The target was a bacterial SCP2 domain-containing protein.

Target sequence: MPVQFLSDEWVEGVKQRLNASESFRKNAGTAKAKLQQVITGGPDGERRYWIKIEDGQIDMGPGDIEQPDATITQDYETAAGMARSEVSPVSAFMTGKLKVNGSMMLLMQLQGAIAELPRAMEEMDIDY

Starting minibinder sequence: SNIKRELEAGIEFIKRLAEEAKHPKIKKLINEAAEAVELLVKGEIEKAEKAYKRLKKEAEELDVDDEEEMRRLLFALFVLFLFLLKLQ

The predicted pose of the binder on its target:
């Protein structure tokens, strides 16, 4: 059954697939990160979800996490466009459509783990 | 299909950061980030990754007490990072 992009079901599906991935576990390694996501202007208005990476595993949930290391903010069109490979993340960043507040260095240290997200989503049937 | 023009835009973005930077070490590292994106234009992805890892380590170890200057360097490195993430 298809899941709505950024819904609770989508968040749970991404979490389960990444935690089942040996590649994700290896690439996340010993990293410890708390990331806050804020997506505006979607079908249900503003969507907030958090990501916590620790000990090679990922946890994700709706709402806010205390003291995030970085907050990533973008509108729904930008997020959906990047997920569908129609919007370039680097162009979004250079034009201010993708905003990062907090530790950019930590995000760069998570390169391998972040690269696993598109692969997890490719296996999901997603409504955008 | 338009990746080369996007990389060239990234080089211009990074070079502007280098021109605005006042700290010589920051300016040098930002210019090296632009050189790494130039390697991507040439298709030399492994060399660009190696340069990125070195630059990231140097940025982590850099002790410059100027938040604006460090932010310029981090912006340059983040652009390079996003290109590498896209091209993997």
């Amino acid at each position: 059954m298809p899941v709505q992009f950024l819904s609770d079901e989508w968040v749970e599906g991404v979490k389960q697939r990444l935690n089942a991935s040996e590649s994700f576990r290896k690439n996340a390694g010993t990293a410890k990160a708390k990331l806050q996501q804020v997506i505006t202007g979607g079908p249900d208005g503003e969507r907030r979800y958090w990501i916590k990476i620790e000990d090679g595993q990922i946890d994700m949930g709706p709402g806010d996490i205390e003291q995030p290391d970085a907050t990533i903010t973008q509108d729904y069109e930008t997020a959906a466009g990047m997920a569908r490979s129609e919007v370039s993340p680097v162009s979004a960043f250079m034009t201010g459509k993708l905003k990062v507040n907090g530790s950019m260095m930590l995000l760069m240290q998570l390169q391998g783990a972040i690269a696993e997200l598109p692969r997890a989503m490719e296996e999901m049937d997603i409504d955008y | 299909s338009n990746i080369k023009r996007e990389l060239e835009a990234g080089i211009e973005f990074i070079k502007r950061l280098a021109e605005e930077a006042k700290h010589p070490k920051i300016k040098k590292l930002i210019n090296e980030a632009a050189e790494a994106v130039e390697l991507l234009v040439k298709g030399e992805i492994e060399k660009a990754e190696k340069a990125y890892k070195r630059l990231k380590k140097e940025a982590e170890e850099l002790d410059v007490d100027d938040e604006e200057e460090m932010r310029r360097l981090l912006f340059a490195l983040f652009v390079l990072f996003l290109f590498l993430l896209k091209l993997q």

Every structure and binding effect here was computed, and none was measured.

The first candidate was F78L, in helix 4 of the binder, where the phenylalanine lay against the target's F93, V100, M104, L107 and M108. Basically, F78L pushed predicted binding sharply downward. Leucine reached only F93 and M104, and elsewhere binder E60 lost its hydrogen bond to target Q109, while binder L85 left target A115. Leucine was probably too small for this hydrophobic hollow. The starting design remained our template, meaning the best design so far, on which the next candidate was built.

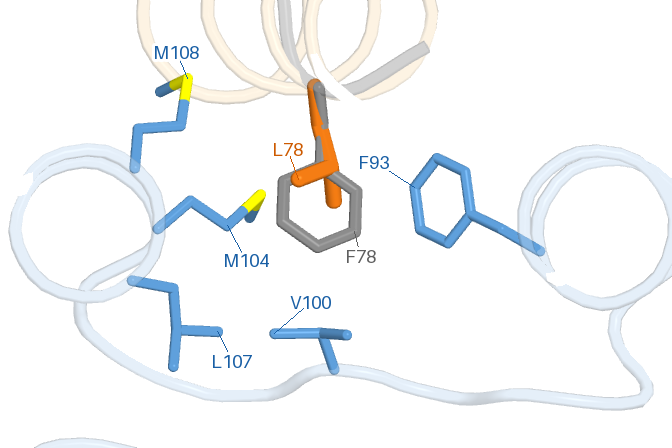
F78L beside target F93, V100, M104, L107 and M108, with the old side chain gray, the new one orange and the target's residues blue. Here and below, any dashes link polar atoms that lie close in one sampled model; the description keeps to bonds found in a majority of the models.

One turn along came F81M, replacing a ring that touched target M108 and Q111. Computed against the template, the outcome was strongly positive for binding. Methionine kept both partners. Around it, binder Y52 traded target M108 for a hydrogen bond to Q111, binder L74 met target M104, and binder L85 lost target A115. A flexible chain may have let the helices settle where a rigid ring had crowded them. This candidate became the template.

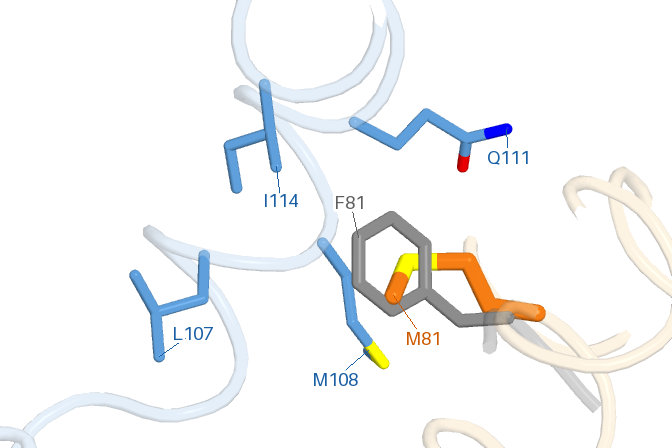
F81M with target L107, M108, Q111 and I114.

K86L changed a lysine near the end of helix 4 that only grazed target S88. Following K86L, predicted binding to the target was essentially unaltered. The leucine reached target V90, but binder E6 lost its contact with that valine, so perhaps the two effects cancelled. The substitution was not kept.

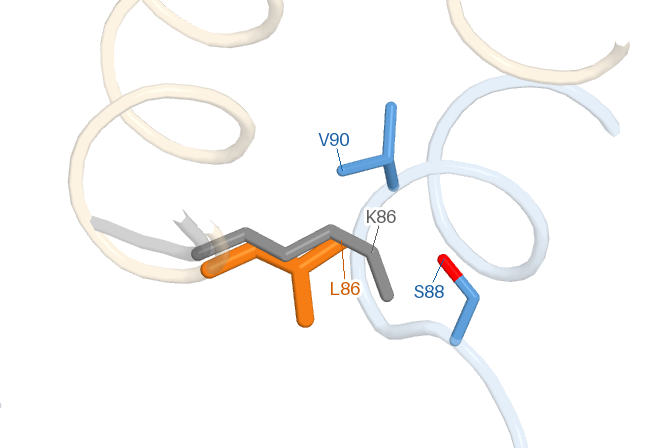
K86L with target S88 and V90.

Over in helix 3, Y52F removed the hydroxyl that bonded to target Q111. The variant was predicted to bind about as well as the template. Phenylalanine rested on target M108 instead, which suggested a fair exchange of a polar contact for a nonpolar one. Y52 stayed.

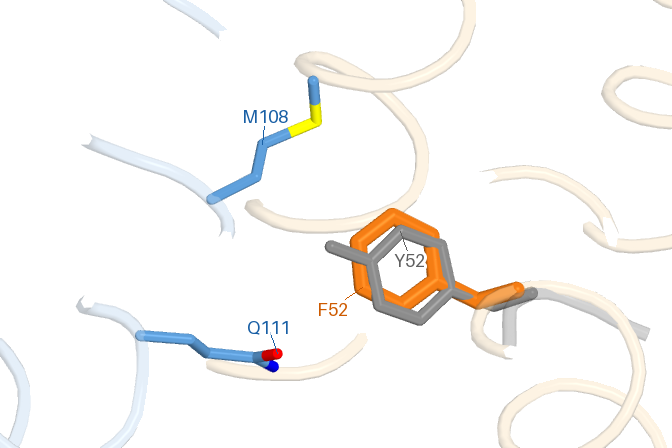
Y52F with target M108 and Q111.

Back in helix 4, V79Y put a large ring where valine had nestled against target F93 and M94. By the model's reckoning, this variant was a far weaker binder than the template. It could not be placed reliably on the target, so there were no new contacts to interpret. Tyrosine presumably needed more room than the site offered, and V79 remained.

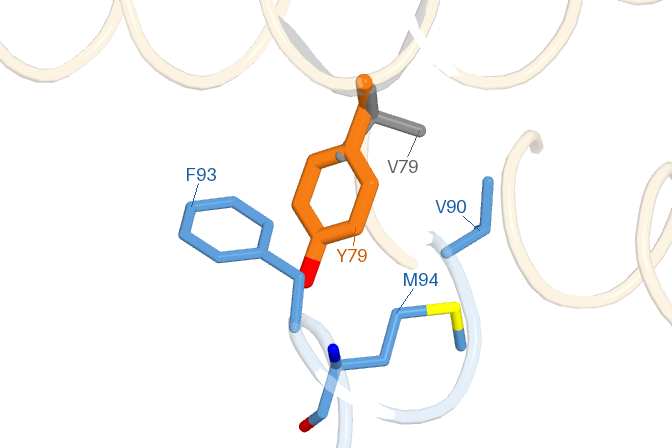
V79Y with target V90, F93 and M94.

E60Q neutralized a helix 3 glutamate that leaned on target M105 and hydrogen-bonded to Q109. Basically, E60Q moved predicted binding nowhere. Glutamine kept the M105 contact without the hydrogen bond, and binder L85 slipped off target Q111. Apparently neither lost contact was worth much. The template was unchanged.

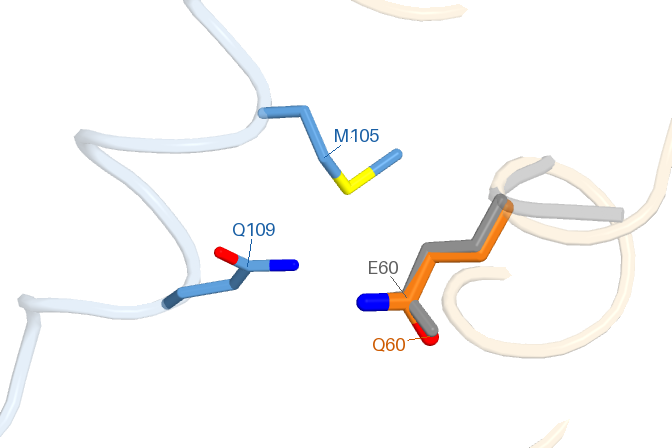
E60Q with target M105 and Q109.

A turn earlier, K56M replaced a lysine lying against target M108. The computed outcome, relative to the template, was flat for binding. Methionine still touched M108, and binder L74 picked up target M105. However, binder Y52 lost its bond to target Q111, and binder L77 and L82 parted from target M108 and F93, respectively. The reshuffle seemed to bring no net benefit, and K56 stayed.

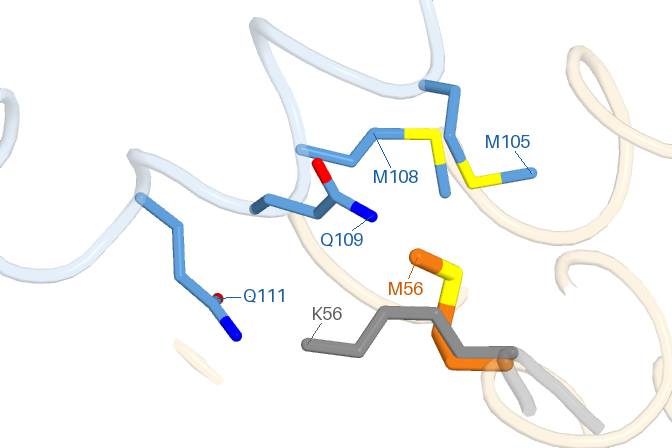
K56M with target M105, M108, Q109 and Q111.

With E60V we returned to the glutamate that contacted target M105 and Q109. Following this substitution, modelled binding was reduced. Valine touched M105 and made no bond to Q109. But remember that glutamine had also lost that bond, at no evident cost. The likelier trouble was valine itself, which is nonpolar and branched close to the backbone, a shape that helices disfavor. The template kept E60.

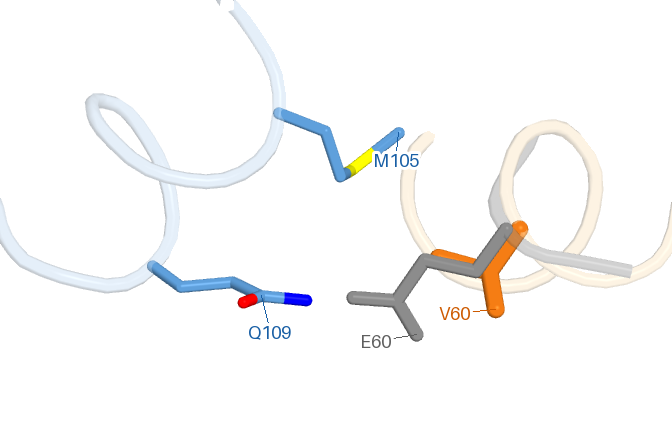
E60V with target M105 and Q109.

V79S put a small, polar residue in place of the helix 4 valine that met target F93 and M94. This variant was expected to bind far less avidly than the template. Serine merely brushed target V90, F93 and M94, and the hydrogen bonds from binder E6 to target S91 and binder Y52 to target Q111 disappeared. Together with the tyrosine result, this suggested a site needing a compact hydrophobic side chain. Valine was retained.

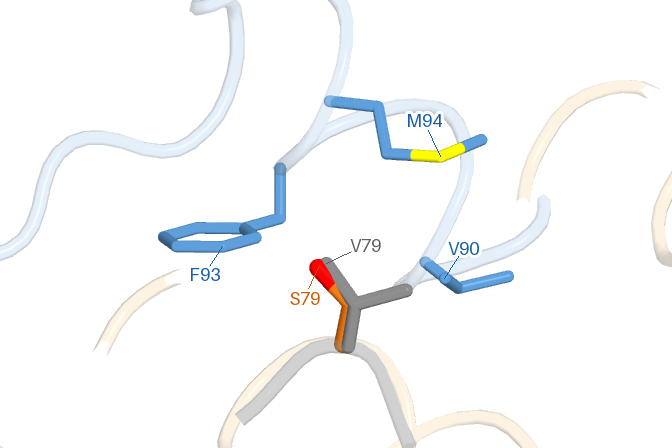
V79S with target V90, F93 and M94.

Next was L77M, at a helix 4 leucine whose partner was target M108. By the model's reckoning, it was about as good a binder as the template. Methionine made the same contact, plausibly because it resembles leucine in size and greasiness. It was not carried forward.

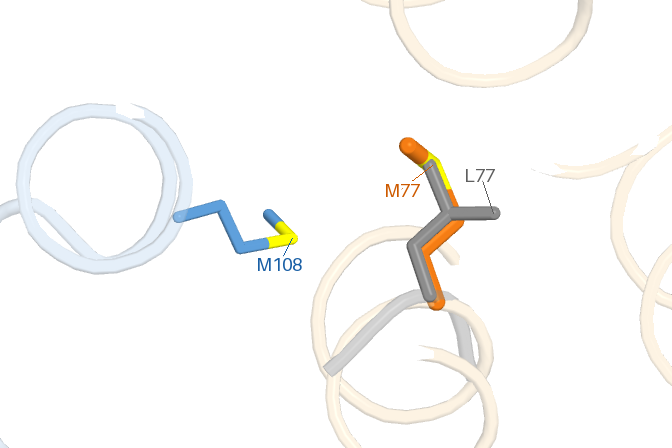
L77M with target M108.

L77F swapped that same leucine, beside target M108, for an aromatic residue. Basically, it drove predicted binding steeply downward. The ring still touched M108, and binder Y52 gained a contact there too, so the contacts alone did not explain the drop. Perhaps a rigid ring fitted poorly where leucine and methionine could adapt. L77 stayed.

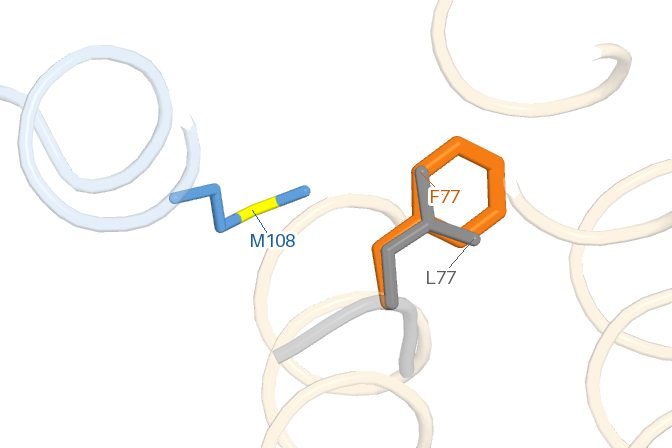
L77F with target M108.

F75E placed a charge in helix 4, where phenylalanine had rested on target F93 and M104. Computed against the template, the outcome was positive for binding. Glutamate kept both contacts, presumably through its carbon stem. Binder R71 now reached target M104 and binder V79 reached target V90, although binder L82 lost target F93. The slimmer side chain may have eased crowding, or steadied the helix by pairing with R71 one turn away. F75E joined F81M in the template.

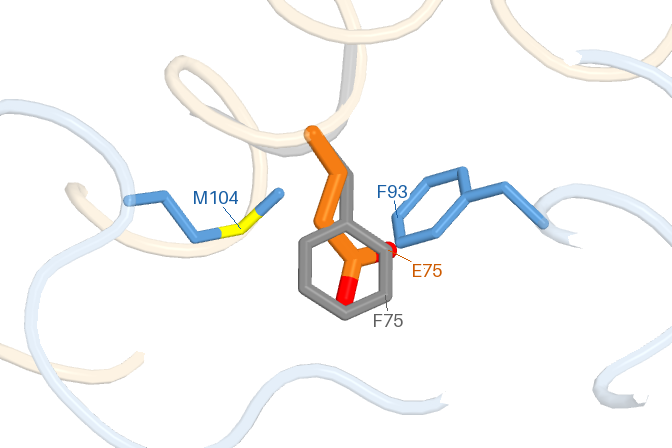
F75E with target F93 and M104.

In helix 1, A9L enlarged an alanine that scarcely reached target M94. Following A9L, computed binding was practically unaltered. Leucine also only skimmed M94, so the added bulk apparently found little to grip. The template kept A9.

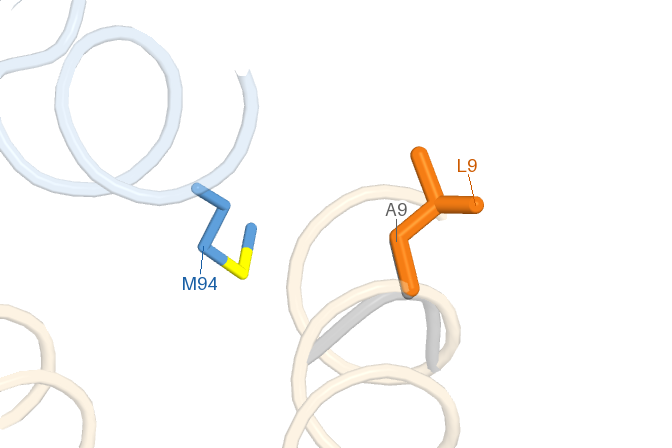
A9L with target M94.

L77I moved the branch point of the helix 4 leucine touching target M108. The variant was predicted to bind about as avidly as the template. Isoleucine held that contact, while binder L82 regained target F93 and binder V79 lost target V90. The position again seemed to accept a medium-sized, nonaromatic chain. Leucine remained.

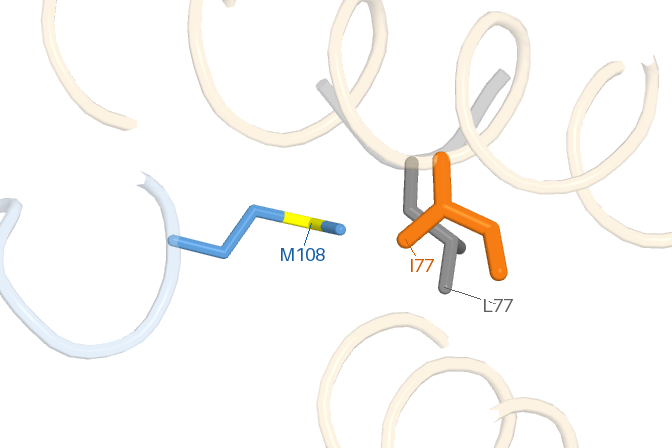
L77I with target M108.

E60D shortened the helix 3 glutamate that lay on target M105 and bonded to Q109. By the model's reckoning, this variant bound roughly as well as the template. Aspartate lost the bond and hardly reached M105, but binder K56 took up that methionine and binder Y52 met target M108. The neighbors may have compensated, and like glutamine, aspartate kept the position polar. E60 stayed.

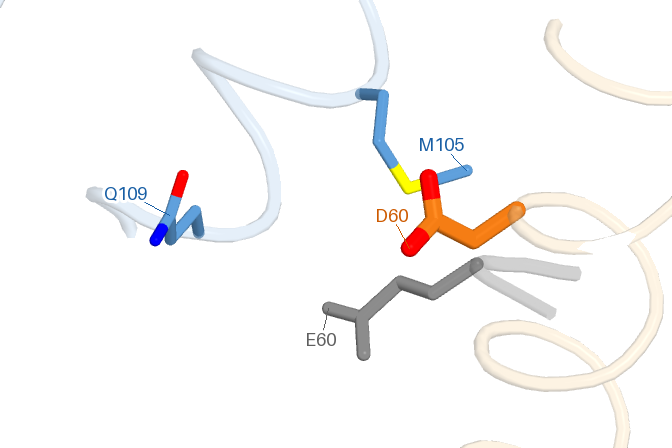
E60D with target M105 and Q109.

L82W brought a bulky ring system to helix 4, where the template's leucine touched target V90. Basically, L82W pushed predicted binding downward. Tryptophan contacted target P89 as well as V90, so an added contact did not mean a better fit. Its bulk may have disturbed the seating of the helix, and L82 was kept.

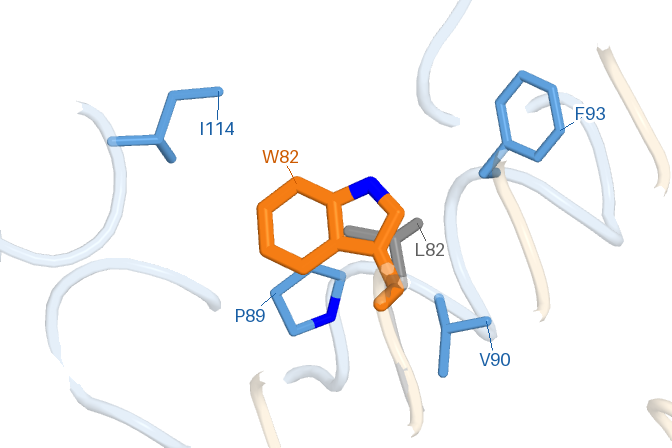
L82W with target P89, V90, F93 and I114.

That left F75E/F81M as the highest-ranked design in the series, with a confidently modelled interface and far better predicted binding than the start.

Final sequence: SNIKRELEAGIEFIKRLAEEAKHPKIKKLINEAAEAVELLVKGEIEKAEKAYKRLKKEAEELDVDDEEEMRRLLEALFVLMLFLLKLQ

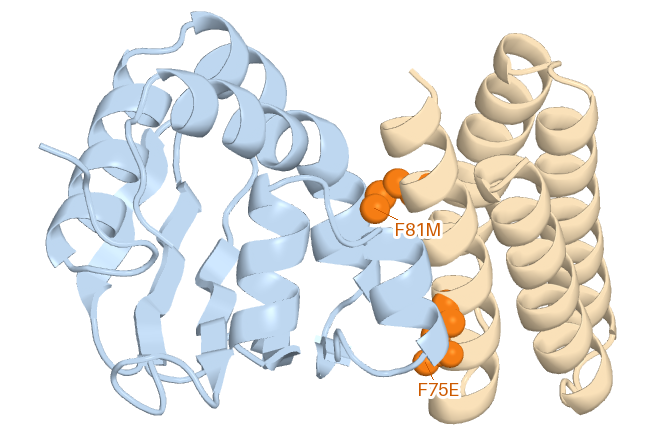
The whole final complex, with the target pale blue, the binder pale orange and the F75E/F81M side chains as orange spheres.

So what did this target want from a binder? The predictions favored helix 4 laid along the hydrophobic surface formed by target V90, F93, M94, M104 and M108. On the binder, that meant a large aromatic ring at 78, a compact hydrophobic residue at 79, flexible methionine at 81 and medium-sized nonpolar chains at 77 and 82. At 75, glutamate was preferred to phenylalanine. Position 60 accepted each polar residue tried, and the substitutions at 9, 52, 56 and 86 made little difference.

The predictions argued against shrinking 78, putting a bulky or polar residue at 79, and using valine at 60. They also disfavored aromatic rings at 75, 77, 81 and 82. Even on this greasy surface, the size and shape of each side chain appeared to matter more than added hydrophobic bulk.